# Nanobody substitutions against a cofactor biosynthesis domain

A cysteine, lying just after a glycine and a proline on a strand, marked the site examined here. Together with a nearby helix and loops, that strand formed one face of the target, a dinitrogenase iron-molybdenum cofactor biosynthesis domain-containing protein from unclassified Planctomycetota.

Target sequence: MNPNDGRRRIALPLTGGRLAEHFGRCEQFVIYQTDPERGSVGPCEMVAAPPHQPGMLPGWLAEKGVDVIIARGMGPRAVREFESRGIEVVVGATDDHANTIILSYLSGDLASGGNVCDH

The binder was a nanobody of 116 residues, with the starting sequence: EVKLVESGGGLVQPGGSLRLSCAASGSSLIMNIFGWYRQTPGKQRDLVADIMSFGFINYGDSVKGRFTISRDNTKNTVYLQMNSLKPEDTAVYYCYGLFTWSKIYWGQGTQVTVSS

This is the structural model for those sequences.
């Protein structure tokens, strides 16, 4: 039984503390627990990215229970790899700061598949 | 009720320093995310810096290397040390924070003016 149905774990790839330009070359992931229905942020954690290997990240993040990855961009093969593991891919984030991105995502200001709300 | 109270703003010459403080009252909980935005007239609020409960820190591009954020969880307080201040840093600085699973709380703002 999964008592956390409806909550989502959302990962953002980081380099230098900023959203990485390419998810596959990041130093770390920040992972937020979230409640999308309430638009709130729960506990968060920072994890070091595994050694760089093509194709490793979707499985690795799935093992960590990640439900969503938010990235600057992602190629269609990588999108299919994440989606095959049950991880939703959100691309087009233009902000660099993870907390700003996650709060915008939860407010409904990030468009799936293209646009990042910016003020 | 939870309140965020800023202090430490004021007038300073270019090249000077200020230290902002923001204390959260009305709760013994530790802020999950705690930090500062600023707003200049006619512009949107910009991230200055924030810090998470486990120590992860973000800085806005224009302040990185000059400003330092820190927190004291025993006082439920976040600090912003602002060095090498420039006229472009003139703004109202707003403290903000949230507990896990809470709404966002905002302070009333404190004016920082960098001018000769």
């Amino acid at each position: 039984m999964n008592p956390n149905d409806g909550r989502r774990r959302i990962a953002l790839p980081l380099t230098g503390g900023r959203l990485a330009e390419h998810f596959g070359r990041c130093e770390q992931f920040v992972i937020y627990q979230t409640d999308p229905e309430r638009g709130s942020v729960g506990p968060c954690e920072m994890v070091a990215a595994p050694p760089h290997q093509p194709g490793m990240l979707p499985g690795w993040l799935a093992e960590k229970g990640v439900d969503v990855i938010i990235a600057r961009g992602m190629g269609p093969r990588a999108v299919r790899e994440f989606e095959s593991r049950g991880i939703e891919v959100v691309v087009g984030a233009t902000d660099d700061h993870a907390n700003t991105i996650i709060l915008s995502y939860l407010s409904g200001d990030l468009a799936s598949g293209g646009n990042v709300c910016d003020h | 009720e939870v309140k965020l109270v800023e202090s430490g703003g004021g007038l300073v010459q270019p090249g000077g320093s200020l230290r902002l403080s923001c204390a959260a009252s009305g709760s013994s909980l530790i802020m999950n995310i705690f930090g500062w935005y600023r707003q200049t007239p006619g512009k949107q609020r910009d991230l200055v810096a924030d810090i998470m409960s486990f120590g992860f820190i973000n800085y806005g591009d224009s302040v990185k290397g000059r400003f330092t954020i820190s927190r004291d969880n025993t006082k439920n307080t976040v600090y912003l040390q602002m060095n090498s201040l420039k006229p472009e840093d003139t703004a109202v600085y707003y403290c903000y924070g949230l507990f896990t699973w809470s709404k966002i709380y905002w302070g009333q703002g404190t004016q920082v003016t960098v001018s000769s």

All structures and effects described here were computed predictions, untested by experiment. Each variant was made from the best design so far, the incumbent. Numbering ran sequentially along each chain, without an antibody scheme, and residues belong to the binder unless assigned to the target.

## F to T at position 56 and W to I at position 101

With these substitutions, the complex was predicted to form far less readily, and no reliable pose emerged. In the starting design, F56 in CDR2 lay against target L14, G17 and M46. W101 in CDR3 spread across target R7, Q33 to D35 and S40 to P43, with a hydrogen bond between its backbone and that of target V41. Smaller side chains probably could not cover these surfaces, though neither substitution was isolated.

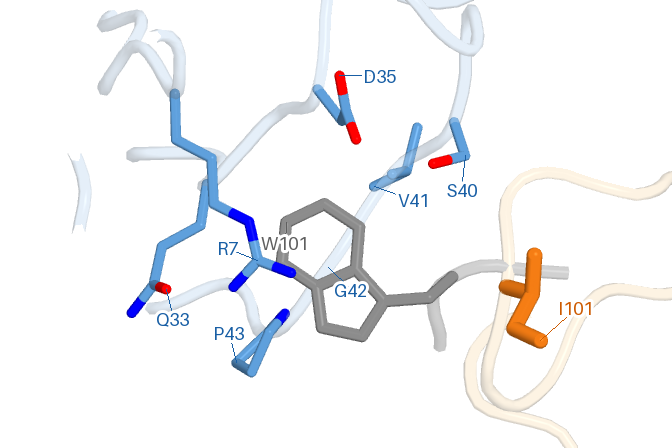
W to I at position 101, laid onto the earlier pose near target R7, Q33 and V41, with the old side chain gray, the new orange and target residues blue. Throughout, dashed lines are the polar contacts of just the one model drawn; a bond that most other predictions lack is treated as absent in the text.

## I to D at position 33, N to P at 58, F to L at 99 and T to I at 100

The predicted effect was strongly unfavorable for binding. In CDR1, D33 replaced packing against target N99 with a hydrogen bond, while D50 lost its own bond to that residue, perhaps through competition. P58 and L99 remained peripheral, and I100 still met target G42 and P43. Elsewhere, N32 lost its bond to target G42, and M52 its packing against target C44.

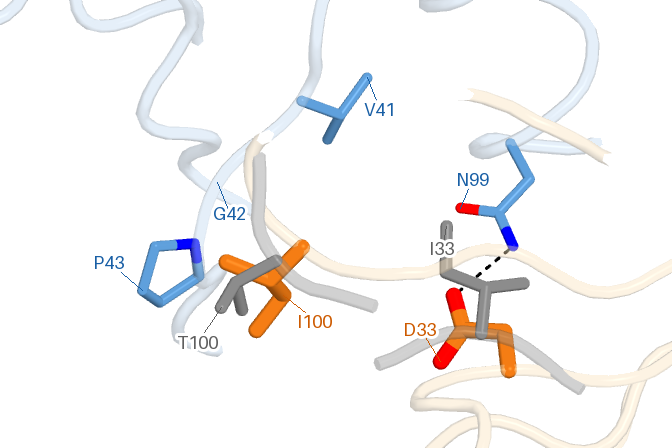
T to I at position 100 and I to D at position 33, with target G42, P43 and N99.

## N to V at position 32

In this variant, the binder's modelled hold on the target was stronger. N32 in CDR1 had hydrogen-bonded to the backbone of target G42, whereas valine only grazed target G42 and C44. The bond was apparently dispensable, but the contacts did not explain the gain. This variant became the incumbent.

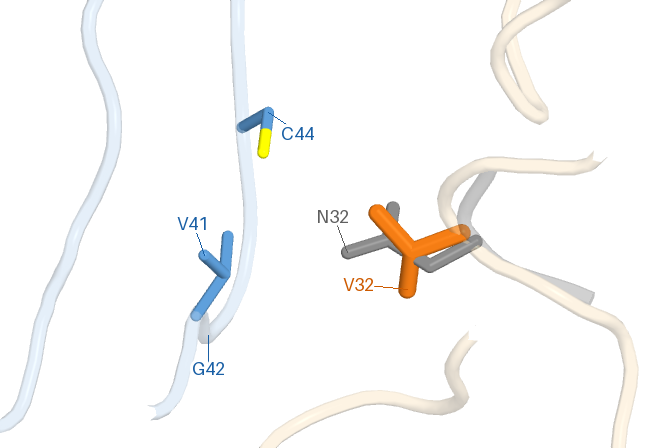
N to V at position 32, beside target V41, G42 and C44.

## D to H at position 50 and N to A at position 58

Swapping in this CDR2 pair left a far weaker predicted binder, with no dependable pose. D50 had packed against target N99 and hydrogen-bonded to it, while N58 only brushed target G17 and H97 to N99. Losing the aspartate seemed the likelier cause, although the pair could not establish that.

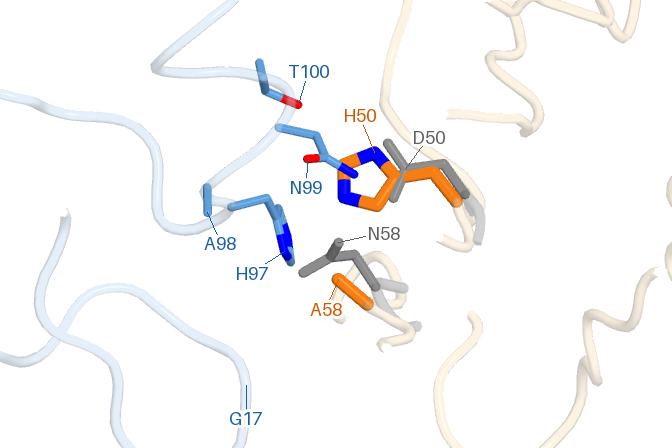
D to H at position 50 and N to A at position 58, near target G17, H97 and N99.

## I to F at position 33

With phenylalanine in place, predicted binding fell. The ring kept the contact with target N99 and reached target L103. However, D50 stopped packing against target N99, M52 moved from target C44 to target Y32, and F56 lost target L14. In this background, the extra bulk may have unsettled its neighbors.

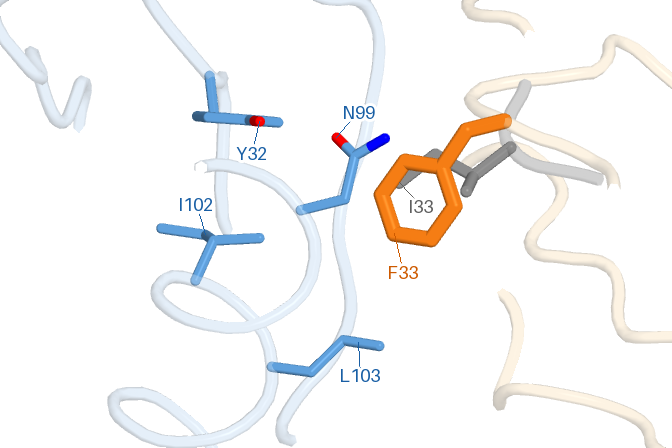
I to F at position 33, among target Y32, N99, I102 and L103.

## I to L at position 33, D to F at 50, N to F at 58 and S to N at 102

After these substitutions, the complex was expected to form much less readily, and the binder could not be placed with confidence. I33 and D50 had both met target N99, while N58 and S102 were marginal. F50 could not reproduce the aspartate's hydrogen bond, one plausible cause among several.

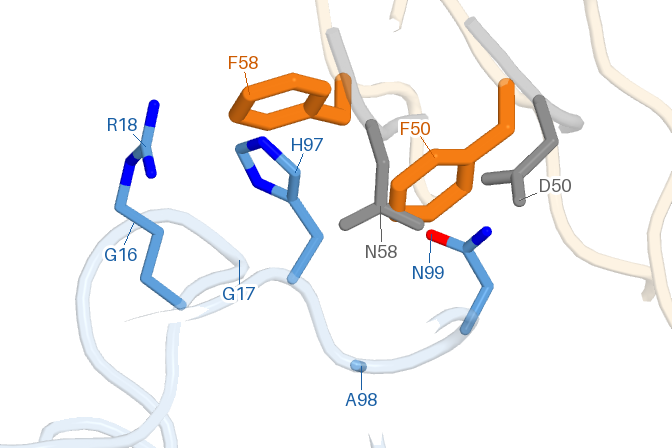
N to F at position 58 and D to F at position 50, near target G17, R18, H97 and N99.

## D to G at position 50 and F to Q at position 99

The computed effect was highly unfavorable, leaving the pose uncertain. Glycine removed the side chain that had bonded to target N99, whereas F99 in CDR3 had only skimmed target V41. Crowding at position 50 was an unlikely explanation here, which suggested that the missing interaction mattered.

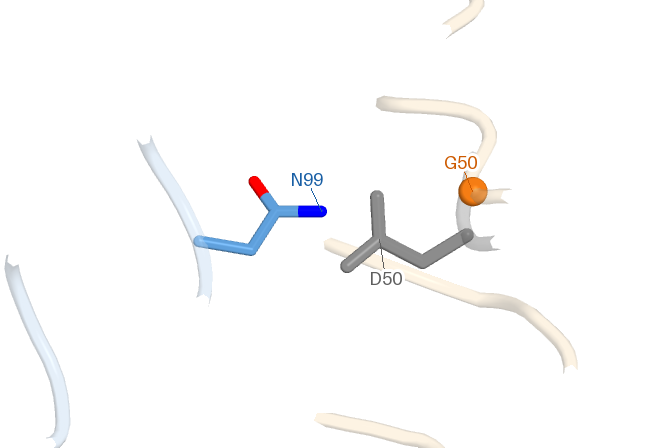
D to G at position 50, opposite target N99.

## T to G at position 100

In the glycine variant, the predicted hold was far weaker. The binder's T100 in CDR3 had rested on target G42 and P43, but glycine made only glancing contact with target V41 and G42. L98 also lost its packing against target V41, and Y59 its backbone bond to target R18. Less contact surface and a more flexible loop may have loosened the whole fit.

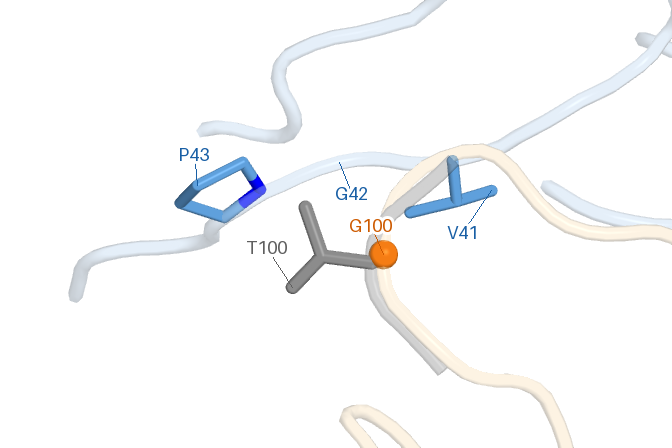
T to G at position 100, beside target V41, G42 and P43.

## D to I at position 50

Swapping in isoleucine alone left a much weaker predicted binder without a trustworthy pose. A carboxylate can accept a hydrogen bond from an asparagine such as target N99, and a hydrocarbon cannot. This variant isolated position 50 and supported the inference that it needed that polar partnership.

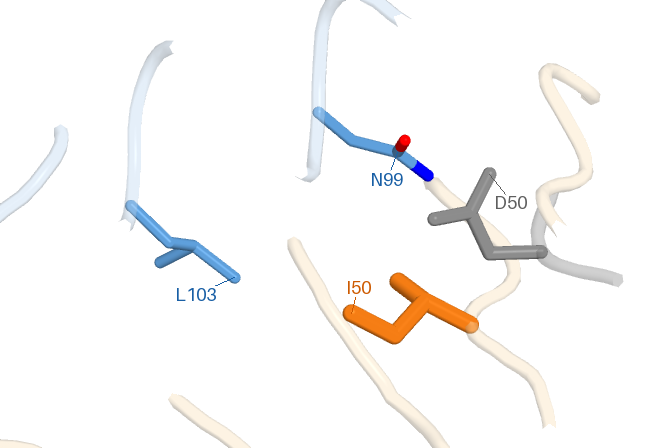
D to I at position 50, near target N99 and L103.

## F to T at position 56 and W to N at position 101

With these two in place, modelled binding fell sharply, and no convincing pose remained. F56 had covered target L14, G17 and M46, and W101 a broad patch around target V41. Polar asparagine did not rescue a T56 variant any more than isoleucine had, suggesting a need for one or both aromatic residues.

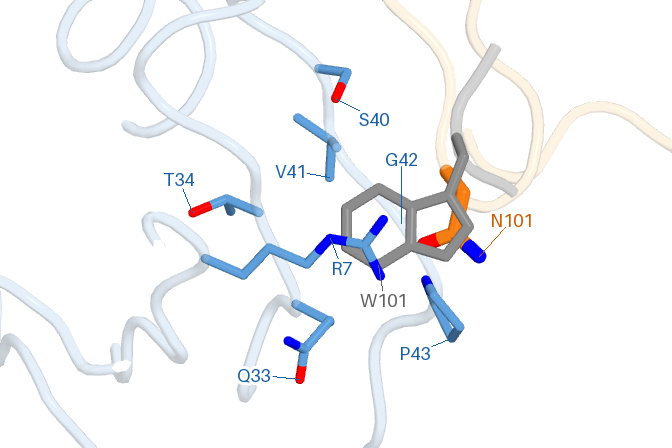
W to N at position 101, with target R7, Q33, V41 and P43.

## F to H at position 54 and F to Y at position 56

With these CDR2 rings exchanged, the complex was predicted to form far less readily. H54 kept target C44 and M46 but lost target E45. Y56 kept target M46 and traded packing against target L14 and G17 for a hydrogen bond to that glycine's backbone. The patch appeared to prefer nonpolar coverage to more polar rings.

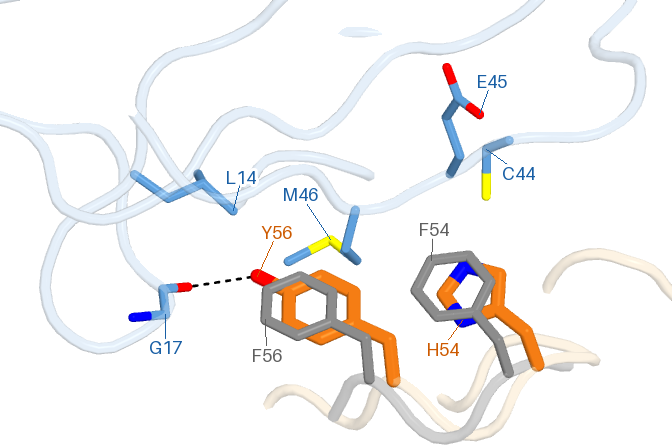
F to Y at position 56 and F to H at position 54, with target L14, G17 and C44 to M46.

## D to W at position 50, M to D at 52, F to I at 54 and Y to L at 96

The modelled effect was very unfavorable, and the binder found no reliable placement. Besides removing D50, this set put a charge where M52 had lain against target C44 and N99, and took the F54 ring from target C44 to M46. Y96 had only brushed the target helix. The individual costs could not be separated.

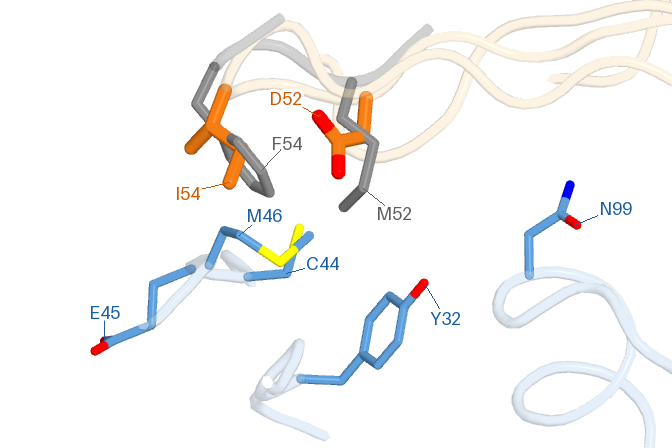
F to I at position 54 and M to D at position 52, near target Y32, C44, M46 and N99.

## D to Y at position 50, N to Q at 58, Y to E at 59 and F to Y at 99

In this variant, the expected hold was much weaker and the pose unresolved. N58 and F99 had been marginal, and Y59 had bonded to target R18 through backbone atoms, which a substitution need not disturb. Replacing D50, the partner of target N99, again seemed the simplest explanation.

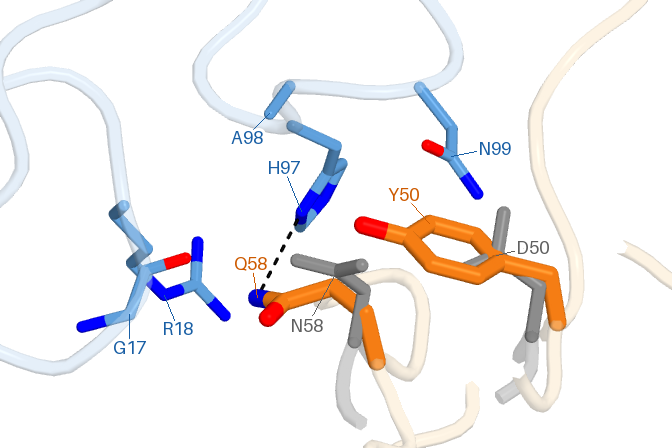
N to Q at position 58 and D to Y at position 50, near target G17, R18, H97 and N99.

## F to H at position 54, F to L at 56, Y to M at 59 and I to V at 104

Swapping in this set left a far weaker binder by prediction. H54 packed against only target C44, and L56 against only target M46. M59 lacked the backbone bond to target R18, and the shorter V104 in CDR3 scarcely reached target L103. Contact thinned at every substituted position, so the loss was plausibly cumulative.

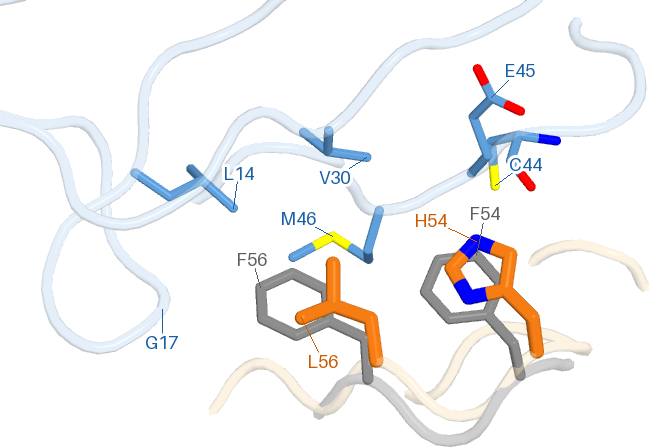
F to H at position 54 and F to L at position 56, with target L14, G17, C44 and M46.

## L to V at position 98 and S to T at position 102

With this CDR3 pair in place, predicted binding rose. V98 still met target V41 and L103, and T102 still only grazed target S40 and V41. M52 gained packing against target Y32, while T100 lost it against target G42. The beta-branched residues may have steadied the loop, but the contacts gave no clear explanation. Both joined V32 in the new incumbent.

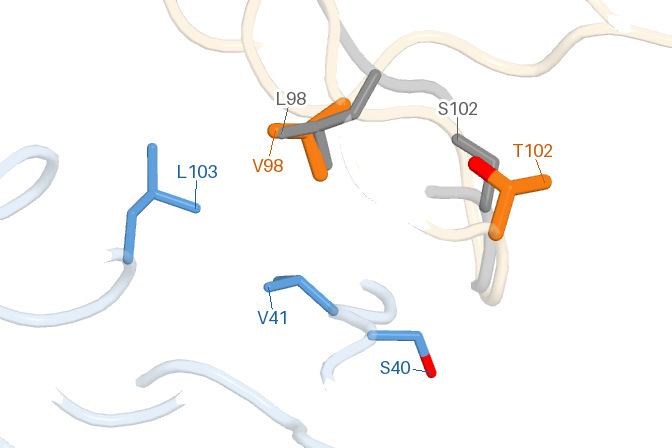
L to V at position 98 and S to T at position 102, near target S40, V41 and L103.

## I to F at position 33, M to N at 52, F to L at 56 and T to E at 102

After these substitutions, the complex was computed to form much less readily. F33 reached target Y32, N99, I102 and L103, and V32, N58 and T100 also gained packing, while E102 stayed peripheral. However, N52 lost the methionine's packing against target Y32, C44 and N99, and L56 lost target M46. The CDR2 losses probably outweighed the added contacts.

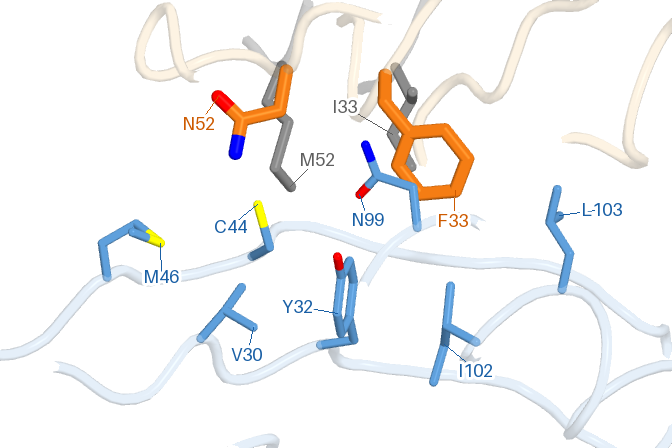
I to F at position 33 and M to N at position 52, among target Y32, C44, N99 and L103.

## V to T at position 32, I to F at 33, F to M at 34 and Y to N at 96

The predicted effect was favorable for binding. T32 restored a hydrogen bond to the backbone of target G42 and packed against target C44. F33 extended from target N99 to target Y32, I102 and L103, this time with the CDR2 packing preserved. Position 34 made no steady contact before or after, and N96 merely brushed target L103. Framework Y37 gained packing against target T100, and the binder's own T100 regained target G42.

Since phenylalanine alone had been unfavorable, the other substitutions may have helped accommodate it, but none could be credited individually. All were carried forward.

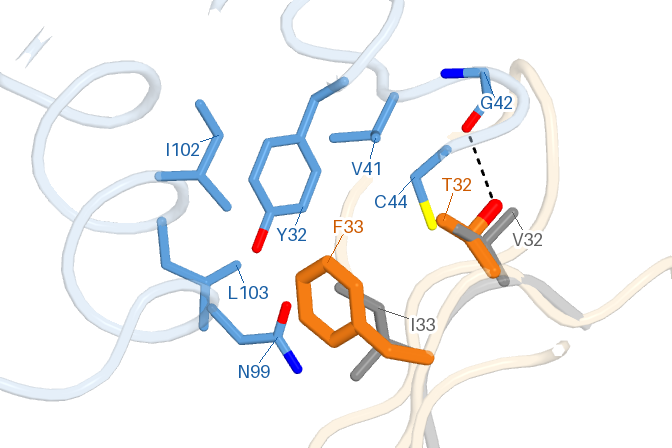
I to F at position 33 and V to T at position 32, with target Y32, G42, C44, N99 and L103.

## The resulting design and its site

This last incumbent was the best overall, with far better predicted binding than the start. It differed from the start by carrying T32, F33, M34, N96, V98 and T102, and its interface was modelled with confidence.

Final sequence: EVKLVESGGGLVQPGGSLRLSCAASGSSLIMTFMGWYRQTPGKQRDLVADIMSFGFINYGDSVKGRFTISRDNTKNTVYLQMNSLKPEDTAVYYCNGVFTWTKIYWGQGTQVTVSS

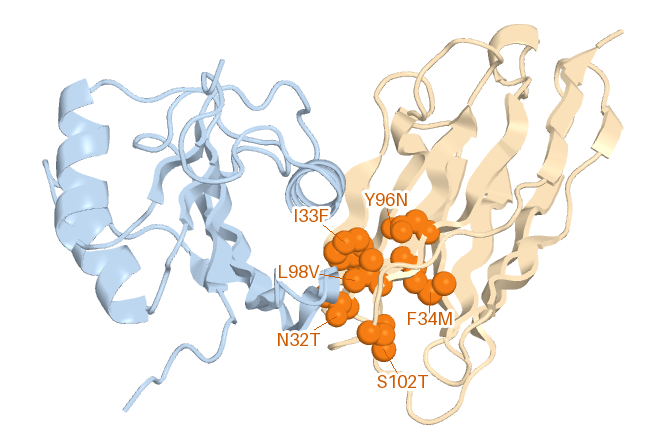
The whole final complex, with the target pale blue, the binder pale orange and side chains that differ from the start as orange spheres.

The predictions favored a polar anchor flanked by broad nonpolar packing. The anchor was D50, bonded to target N99, and every variant lacking it lost a reliable pose. Threonine at position 100, against target G42 and P43, was strongly preferred to glycine. Evidence from combined substitutions favored methionine at 52 and phenylalanines at 54 and 56 over the target's C44, M46 and G17 patch, and tryptophan at 101 along the target's strands. Y37 against target T100 and the salt bridge from D61 to target R18 completed the interface but were never varied.

The predictions allowed valine or threonine at 32 and favored V98 together with T102, but a ring at 33 helped, if at all, only alongside other changes. They argued against replacing D50, placing glycine at 100, and making the main packing residues smaller or more polar, even in exchange for a new hydrogen bond.